# What Makes a Nanobody Better Against DNA Polymerase III Subunit Chi?

Target, DNA polymerase III subunit chi from Thiopseudomonas alkaliphila (possibly one domain of it): MRVEFYVLPSQDNADRLRAACRLAVKAWRANWPTIIRCADEAEAETVNQLLWTFRSDCFIPHDLITENPQSPVLIASDHSLPNNQGLLISLHPTPYAEPNHFSRIIEIVNQAPNTLQQCRQNFVHYRKLQLNPQRVEL

Binder, the starting nanobody: QVQLVESGGGLVRPGGSLRLSCAASGSSIRNMDMGWYRQAPGKQRELVARINYRGRTGYADSVKGRFTISRDNAKNAVYLQMNSLKPEDTAVYYCNAIYITRRRLEYWGQGTQVTVSS

The two are predicted to dock like this:
């Protein structure tokens, strides 16, 4: 299992949401089951809407986990997540309780002070679990 | 394997209407997200309209209010009603289908020409 922290240069949360959508498109094209874990229901609805209009050259199938838990791209918040051995894209402030449900975890962070603080806490959490988290500057 | 066959294209005057059809065979479209794309010569392919398996629709800004996508699962078909056609709508129109399962399965039709000209 791989845990990565993708660090964006801006402080704008909209850039984090767009980065999550770009990753979801790449993952779907590579046949990776994908979950985007949002901070709350409002952010999940925003991401759900963004995926509808995000790309002018394609769209991907996606659903809120409450609409269709079998969708290849799921959007969730504080829900219990299926063990699909796929990709978790996290916008959520805290780590998911069962990291072993996934083969790869990408935490999307930026330069906003609160997000950086959450990143440091989450990084330590994954290290204590011996998951060897990595930072990727974007 | 799913096959998609578009029809209903042709030559039409500005302000006219056309209805494109996409007939699917090999599997039911009930569990698919469907879309229409178009490509004009020398341009990138662009999304025109989409309709998910539950009937939710979305449109490109350039066609909103003029084009309507619909699906008929019983007839295994998807349609694009195009009204108030403009010369810039001239393109080859492609039907696209994507399964809503964990496994990525995507299908394209061969396209149908729409020409809007005096």
């Amino acid at each position: 299992m791989r845990v990565e922290f993708y660090v964006l240069p801006s402080q704008d949360n909209a850039d984090r949401l767009r980065a999550a959508c770009r990753l979801a498109v790449k993952a779907w094209r590579a046949n990776w089951p994908t979950i985007i874990r949002c901070a709350d229901e409002a952010e999940a609805e925003t991401v759900n809407q963004l995926l509808w209009t995000f790309r002018s050259d394609c769209f991907i199938p996606h659903d809120l986990i409450t609409e269709n838990p079998q969708s290849p791209v799921l959007i969730a918040s504080d829900h219990s997540l299926p063990n699909n051995q796929g990709l978790l894209i996290s916008l959520h402030p805290t780590p998911y309780a069962e990291p072993n449900h996934f083969s790869r975890i990408i935490e999307i962070v930026n330069q906003a002070p609160n997000t950086l603080q959450q990143c440091r806490q989450n990084f330590v959490h994954y290290r204590k679990l011996q998951l060897n988290p990595q930072r990727v500057e974007l | 394997q799913v096959q998609l066959v578009e029809s209903g294209g042709g030559l039409v005057r500005p302000g006219g209407s056309l209805r494109l059809s996409c007939a699917a065979s090999g599997s039911s479209i009930r569990n698919m997200d469907m879309g229409w794309y178009r490509q004009a010569p020398g341009k990138q392919r662009e999304l025109v309209a989409r309709i998910n398996y539950r009937g939710r629709t979305g449109y490109a800004d350039s066609v909103k209010g003029r084009f309507t996508i619909s699906r008929d699962n019983a007839k295994n078909a998807v349609y694009l009603q195009m009204n108030s056609l403009k010369p810039e709508d001239t393109a080859v129109y492609y039907c696209n289908a994507i399964y809503i399962t964990r496994r990525r399965l995507e299908y394209w039709g061969q396209g149908t020409q729409v020409t809007v000209s005096s």

## Which part of the target does the binder face?

The site joins two helical stretches of the target, W28 to R29 and N48 to W52, with loops holding N31, R55 to P61, D63, E67, N68 and Q70 to P72. It mixes exposed aromatic rings (W28, W52, F59) with acidic residues (D57, D63, E67) and prolines. Residues are numbered sequentially along each chain, so binder numbers may differ from standard antibody schemes.

In the starting pose, the binder's D33 (CDR1) rests on F59. In the framework, Y37 and L47 meet C58, F59 and S56. In CDR2, R50, N52 and R56 gather on W52, with Y53 and R54 near N68 and E67. In CDR3, I98 covers W28, F59 and P61, R102 meets P33, and R104 lies on W28 and R29.

All structures and outcomes here are computed by a structure prediction model; no assay has measured any of them. The current lead is the best design so far, and each trial is compared with it.

## Trial 1: I100L

Could you kindly advise me whether I100L, in CDR3, weakens or strengthens the grip of this binder on the target?

Prediction: Weakens it, by a plain margin. I100 touches the target's N68, Q70, S71 and P72 only lightly, and the model cannot place L100 with confidence. The two side chains are equally greasy but branch at different points, so shape probably matters here. The starting design remains the current lead.

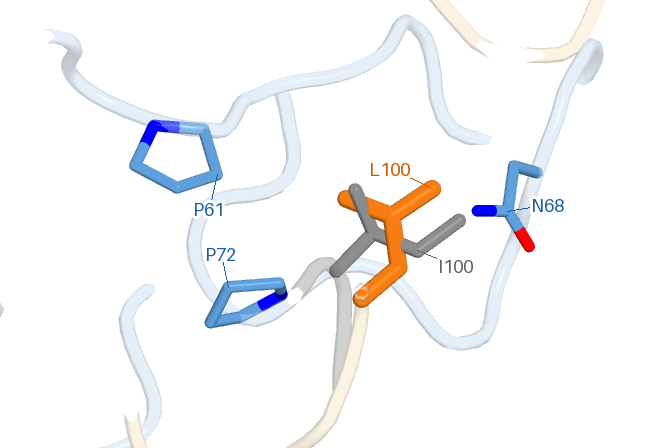
Close-up of I100L with target residues P61, N68 and P72; the old side chain is gray, the new one orange and the target's residues blue. In every panel, a dashed line is a polar contact in that particular model; the text follows the consensus of the predictions, so the two can differ.

## Trial 2: R50K with I100V

I would be grateful to learn whether the variant with R50K (CDR2) and I100V (CDR3) is expected to keep, gain or lose binding to the target.

Prediction: Likely to gain binding, and by a large margin. K50 keeps what R50 had: a side-chain H-bond to the backbone of W52 and packing against W52 and F59. V100 now rests on P61. Elsewhere, the binder's L47 reaches D57 and C58 but gives up its backbone H-bond with S56, while R54 forms a salt bridge with D63. That new pairing of opposite charges may help, but the two mutations came together, so neither can claim the gain. Both are carried forward in the new current lead.

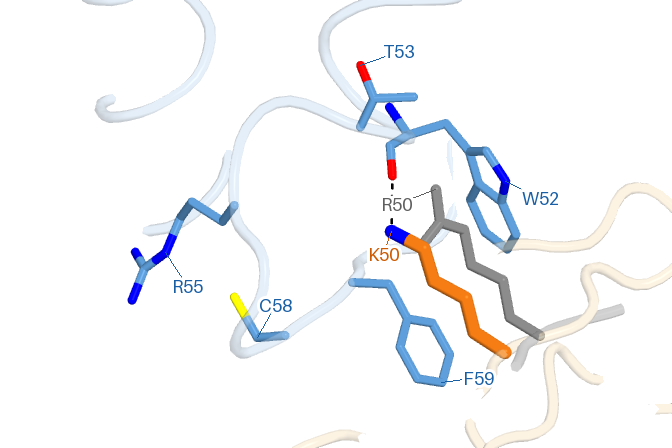
Close-up of R50K with target residues W52, T53, R55, C58 and F59.

## Trial 3: M34D

What is the expected binding outcome of M34D, in CDR1?

Prediction: Probably much diminished binding. M34 only grazes the target's F59, and so does D34. The losses lie elsewhere: Y37 comes off F59, R54 drops its H-bond to the backbone of E67, and the backbone of T57 no longer bonds to W52. R102 gains an H-bond to the backbone of P69. A likely reason is that a charged aspartate suits the neighborhood of an aromatic ring less well than greasy methionine. The current lead keeps M34.

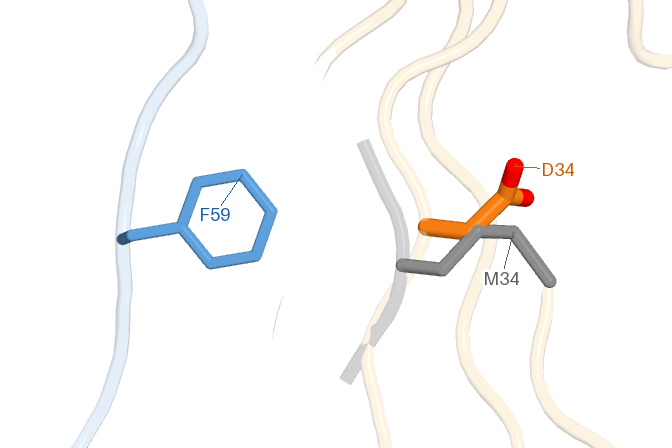
Close-up of M34D with target residue F59.

## Trial 4: R102T with R104G

Would you please tell me where the variant with R102T and R104G, both in CDR3, stands relative to the current lead in terms of binding the target?

Prediction: Far behind it. In the lead, R104 packs against the target's W28, R29 and N31, and its backbone H-bonds to N31. G104 holds no steady contact with the target. T102, like R102 before it, makes only glancing contact around P33, Q70 and P72. R54 also loses its H-bond to the backbone of E67. Glycine has no side chain to cover W28, which probably hurts, though this trial cannot separate the two mutations. The current lead keeps both arginines.

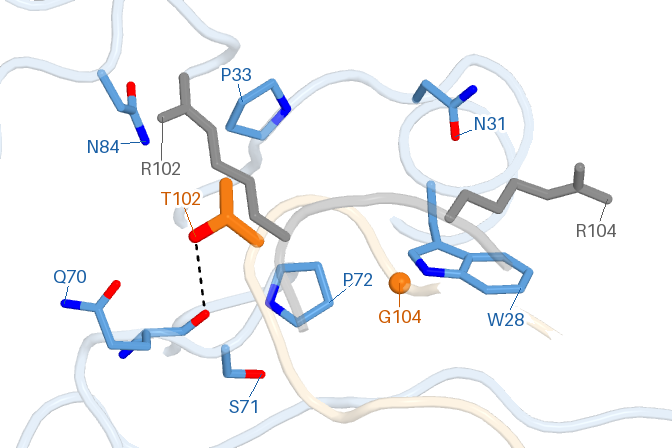
Close-up of R102T and R104G with target residues W28, N31, P33, Q70, S71, P72 and N84.

## Trial 5: R104L

Does R104L, tried alone, weaken or strengthen the grip of this binder on the target?

Prediction: Weakens it, by a large margin. R104 lies over W28, R29 and N31 and bonds to N31 through its backbone. L104 cannot be placed with confidence, so none of those contacts can be counted on. Leucine offers greasy bulk but no charge and less reach, which suggests that bulk alone does not replace arginine here. The current lead keeps R104.

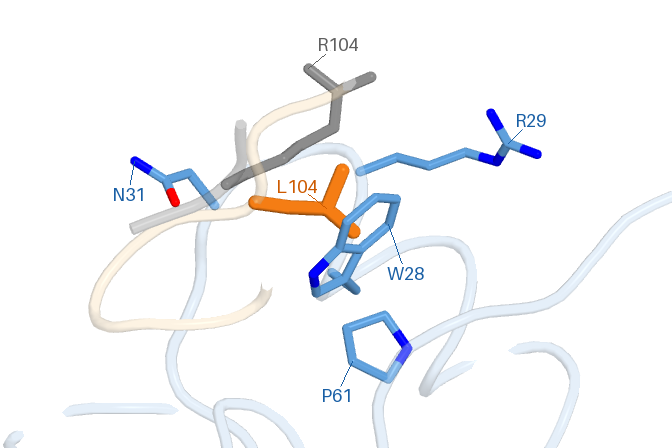
Close-up of R104L, laid onto the earlier design's pose, with target residues W28, R29, N31 and P61.

## Trial 6: R102L

Is the R102L variant, also in CDR3, expected to keep, gain or lose binding to the target?

Prediction: Likely to lose much of its binding. The local picture hardly moves: R102 lightly touches N31, P33, Q70, P72 and N84, while L102 lightly touches P33, Q70, S71 and P72. Farther off, R54 loses its salt bridge with the target's D63. A greasy side chain may sit poorly beside polar residues such as Q70, but the contacts only partly account for so large a drop. The current lead keeps R102.

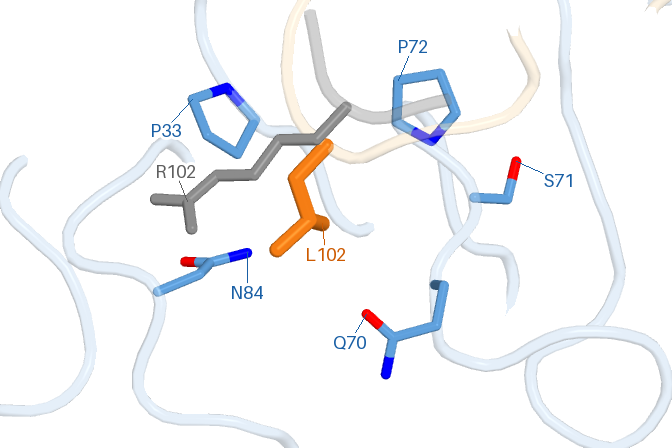
Close-up of R102L with target residues P33, Q70, S71, P72 and N84.

## Trial 7: K50S

What binding outcome is expected of K50S, in CDR2?

Prediction: Probably much diminished binding. K50 H-bonds to the backbone of W52 and packs against W52 and F59. S50 has no position the model trusts, so that anchor is no longer supported. Serine is short and uncharged, and probably cannot do the work of a long lysine. The current lead keeps K50.

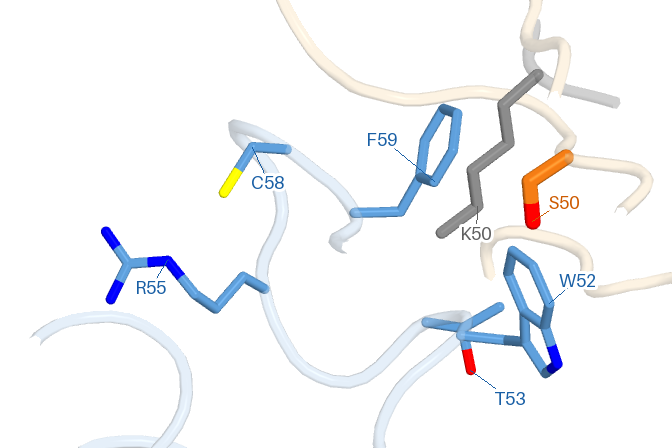
Close-up of K50S with target residues W52, T53, R55, C58 and F59.

## Trial 8: V100G

Where does the V100G variant, changed in CDR3, stand relative to the current lead in terms of binding the target?

Prediction: Far behind it. V100 rests firmly on the target's P61, whereas G100 has only loose contact with W28, P61 and P72. Y53 picks up an H-bond to N68, which does not rescue the design. The likely reason is the loss of a greasy side chain against proline. The current lead keeps V100.

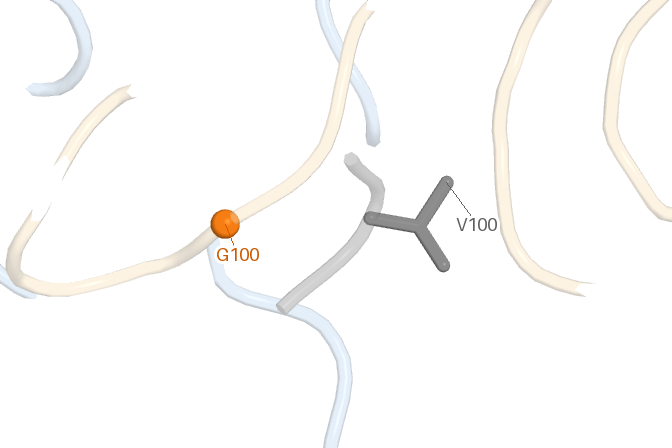
Close-up of V100G, with the old binder laid onto the new pose and no target residue close enough to be drawn.

## Trial 9: D33Y with T101Y

Could you advise me whether D33Y (CDR1) together with T101Y (CDR3) weakens or strengthens the grip of this binder on the target?

Prediction: Weakens it, by a large margin, despite many new contacts. Y33 packs on F59 and P61 and H-bonds to D63 and S71, where D33 met only F59. Y101 H-bonds to N68 and packs on Q70, where T101 just brushed P72. Yet the whole pose shifts. Y53, R56 and V100 find new partners in N68, E45 and P72, while Y37 leaves F59 and L47 leaves D57 and C58. Two bulky rings probably push the binder out of its earlier fit, though their effects cannot be separated. The current lead keeps D33 and T101.

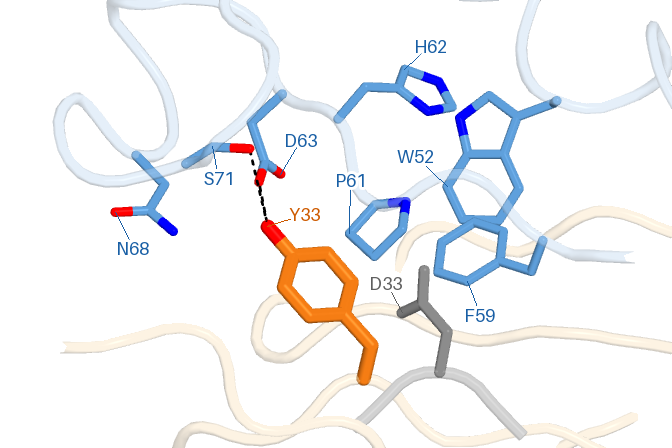
Close-up of D33Y with target residues W52, F59, P61, H62, D63, N68 and S71.

## Trial 10: G58S

I would be grateful to learn whether the G58S variant, at the end of CDR2, is expected to keep, gain or lose binding to the target.

Prediction: Likely to lose much of its binding. G58 has only slight contact with the target's W52, while S58 packs against it. On contacts alone this looks like a small gain, so they do not explain the result. The current lead keeps G58.

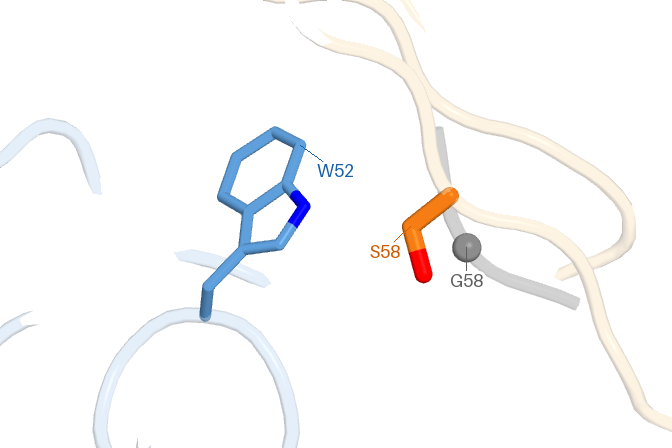
Close-up of G58S with target residue W52.

## Trial 11: R56W

What is the expected binding outcome of R56W, in CDR2?

Prediction: Probably improved binding, by a plain margin. R56 packs on W52 alone, while W56 covers N48, Q49 and W52. K50 adds H-bonds to the backbones of R55 and C58. R54 trades its H-bond to the backbone of E67 for a salt bridge with that residue, and R104 comes off R29. A broad aromatic side chain probably suits the exposed ring of W52. R56W is carried forward in the new current lead.

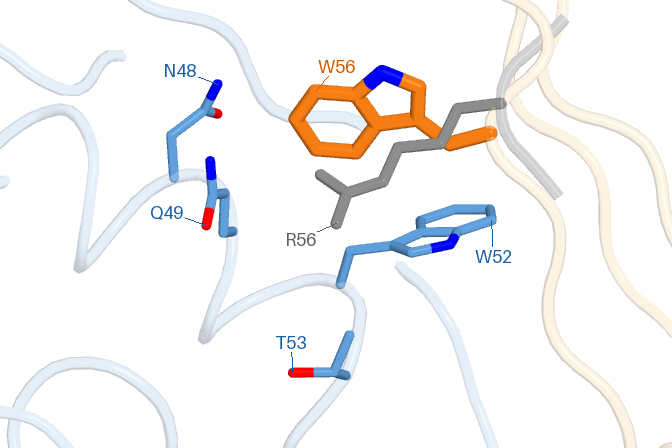
Close-up of R56W with target residues N48, Q49, W52 and T53.

## Trial 12: W56V

Would you please tell me where the W56V variant, at that same CDR2 position, stands relative to the current lead?

Prediction: Far behind it. V56 still packs on W52 but no longer reaches N48 or Q49, and K50 loses its H-bonds to the backbones of R55 and C58. R104 returns to R29, which does not make up the difference. Valine is greasy but much smaller than tryptophan, so it probably covers too little of the helix. The current lead keeps W56.

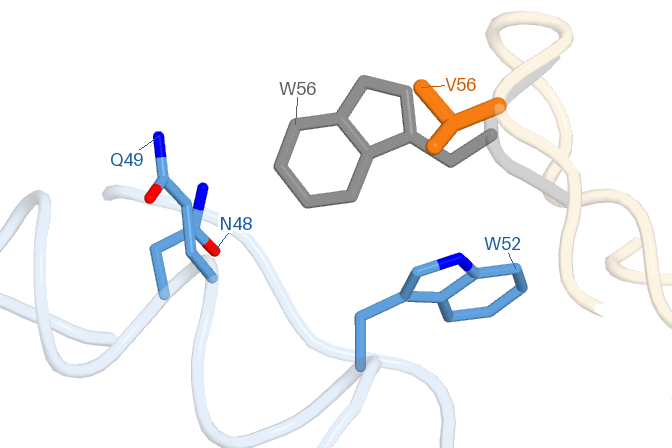
Close-up of W56V with target residues N48, Q49 and W52.

## Trial 13: T101N

Does T101N, in CDR3, weaken or strengthen the grip of this binder on the target?

Prediction: Strengthens it, by a plain margin. The contacts are slight both before and after: T101 brushes Q70, S71 and P72, and N101 brushes N68, Q70 and P72. Asparagine's polar amide may suit the similar groups on N68 and Q70, but contacts this faint explain little. T101N is carried forward in the new current lead.

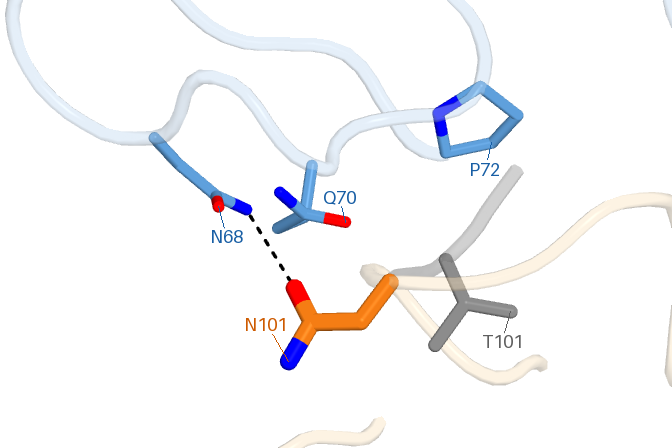
Close-up of T101N with target residues N68, Q70 and P72.

## Trial 14: K50R

Is the K50R variant, changed in CDR2, expected to keep, gain or lose binding to the target?

Prediction: Likely to lose much of its binding. K50 H-bonds to the backbones of W52, R55 and C58 and packs on W52 and F59. R50 keeps the packing but none of those H-bonds. Both side chains are positively charged, so charge alone is not enough; arginine's bulkier end probably fits this setting less well. The current lead keeps K50.

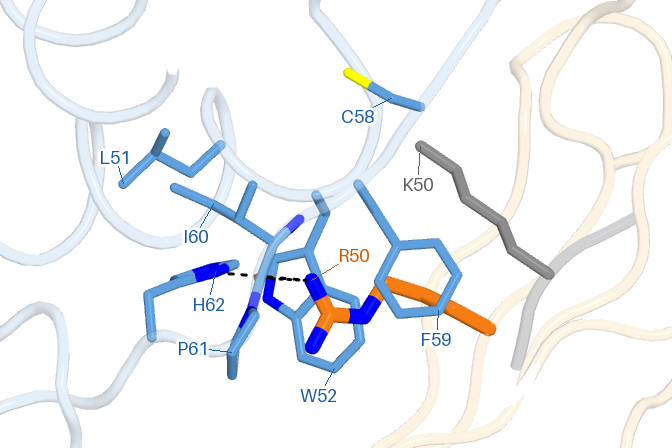
Close-up of K50R with target residues L51, W52, C58, F59, I60, P61 and H62.

## Trial 15: R102H

What binding outcome is expected of R102H, in CDR3?

Prediction: Probably about unchanged binding. R102 and H102 both lie loosely near the target's Q70 and P72, with no firm contact in either case. Histidine is also polar, which may be why the swap is tolerated. With no clear gain, the current lead keeps R102.

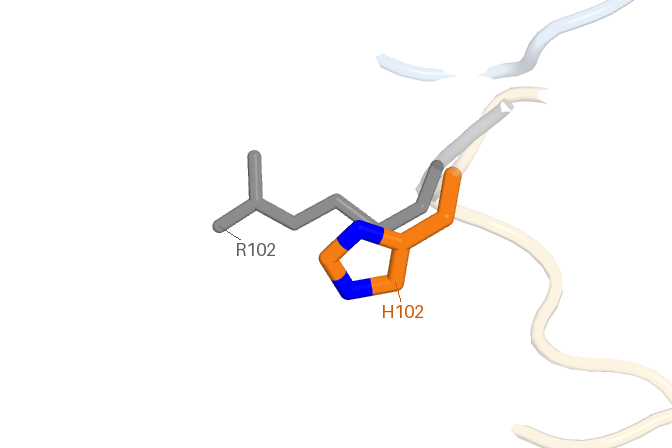
Close-up of R102H, with no target residue close enough to be drawn.

## Trial 16: R54K with Y59W

Where does the variant with R54K and Y59W, both in CDR2, stand relative to the current lead in terms of binding the target?

Prediction: About level with it. K54 keeps R54's salt bridges with the target's D63 and E67, though it no longer packs on E67. W59 makes the same faint contact with S56 as Y59 did. Keeping a positive charge opposite two acids probably preserves most of what matters at 54. The current lead keeps R54 and Y59.

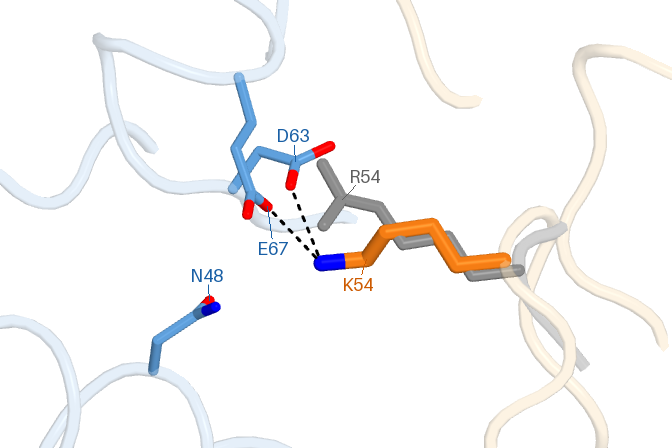
Close-up of R54K with target residues N48, D63 and E67.

## Trial 17: T57V

Could you kindly advise me whether T57V, in CDR2, weakens or strengthens the grip of this binder on the target?

Prediction: Neither; the grip is about the same. The H-bond from T57 to W52 comes from the binder's backbone, and V57 keeps it. Since the side chain does not make that bond, exchanging it probably costs little. The current lead keeps T57.

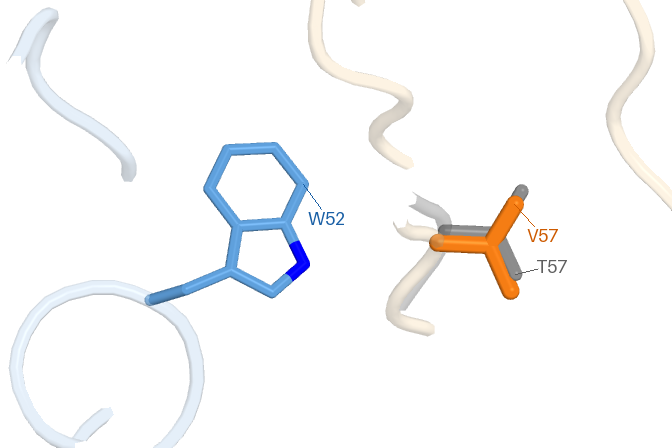
Close-up of T57V with target residue W52.

## Trial 18: N52D

Is the N52D variant, also in CDR2, expected to keep, gain or lose binding to the target?

Prediction: Likely to lose much of its binding. N52 packs against W52 of the target, while D52 cannot be placed with confidence. The two side chains are close in size, so the added negative charge is the probable culprit. The current lead keeps N52.

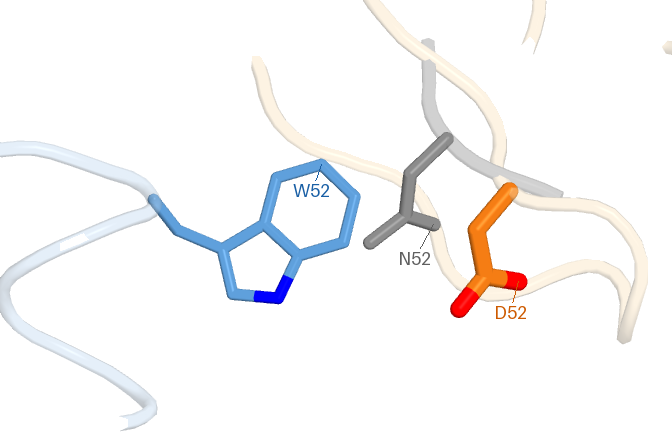
Close-up of N52D with target residue W52.

## Which design leads after the last trial?

The overall best is the lead set by T101N. It carries four mutations relative to the start, R50K, I100V, R56W and T101N, and is predicted to bind far better than the starting design.

Final design: QVQLVESGGGLVRPGGSLRLSCAASGSSIRNMDMGWYRQAPGKQRELVAKINYRGWTGYADSVKGRFTISRDNAKNAVYLQMNSLKPEDTAVYYCNAIYVNRRRLEYWGQGTQVTVSS

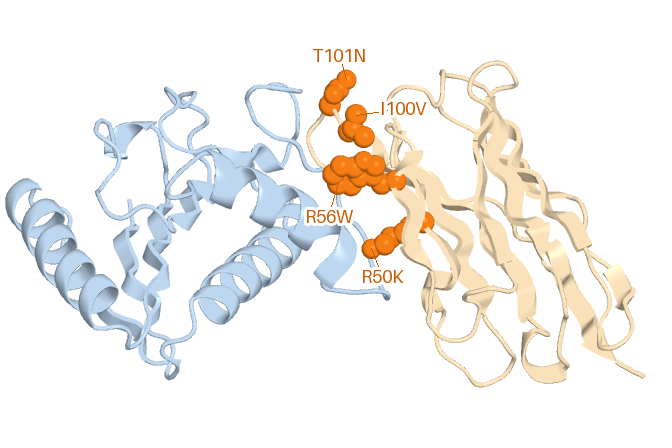
The whole final complex, with the target pale blue, the binder pale orange and the side chains that differ from the start shown as orange spheres.

## What does this target want from a binder?

The predictions favor a CDR2 built around the target's W52. Position 50 wants lysine, which bonds to the backbones of W52, R55 and C58; serine and, in the later design, arginine both fall far behind. Position 56 wants a broad aromatic: tryptophan beats both arginine and valine. Position 52 favors neutral asparagine over aspartate, and G58 is best left alone, for reasons the contacts do not show. Position 54 wants a positive charge facing D63 and E67, where lysine appears to serve about as well as arginine, though it was tried only alongside Y59W. At 57 the backbone does the work, so valine is tolerated.

In CDR3, position 104 wants arginine over W28, R29 and N31; leucine fails there, as does glycine when paired with R102T. Position 100 favors a compact, branched, greasy side chain near P61. Valine is the choice carried forward, though its gain arrived with R50K, while leucine and glycine both lose ground. Asparagine is preferred at 101, and 102 accepts histidine but not leucine.

What should a designer avoid? The predictions count against a negative charge at 34 or 52, and against shrinking the side chains that cover W28, W52 and P61. They also caution against judging by the number of contacts: the paired tyrosines at 33 and 101 add several, yet the pose shifts and the predicted binding falls sharply.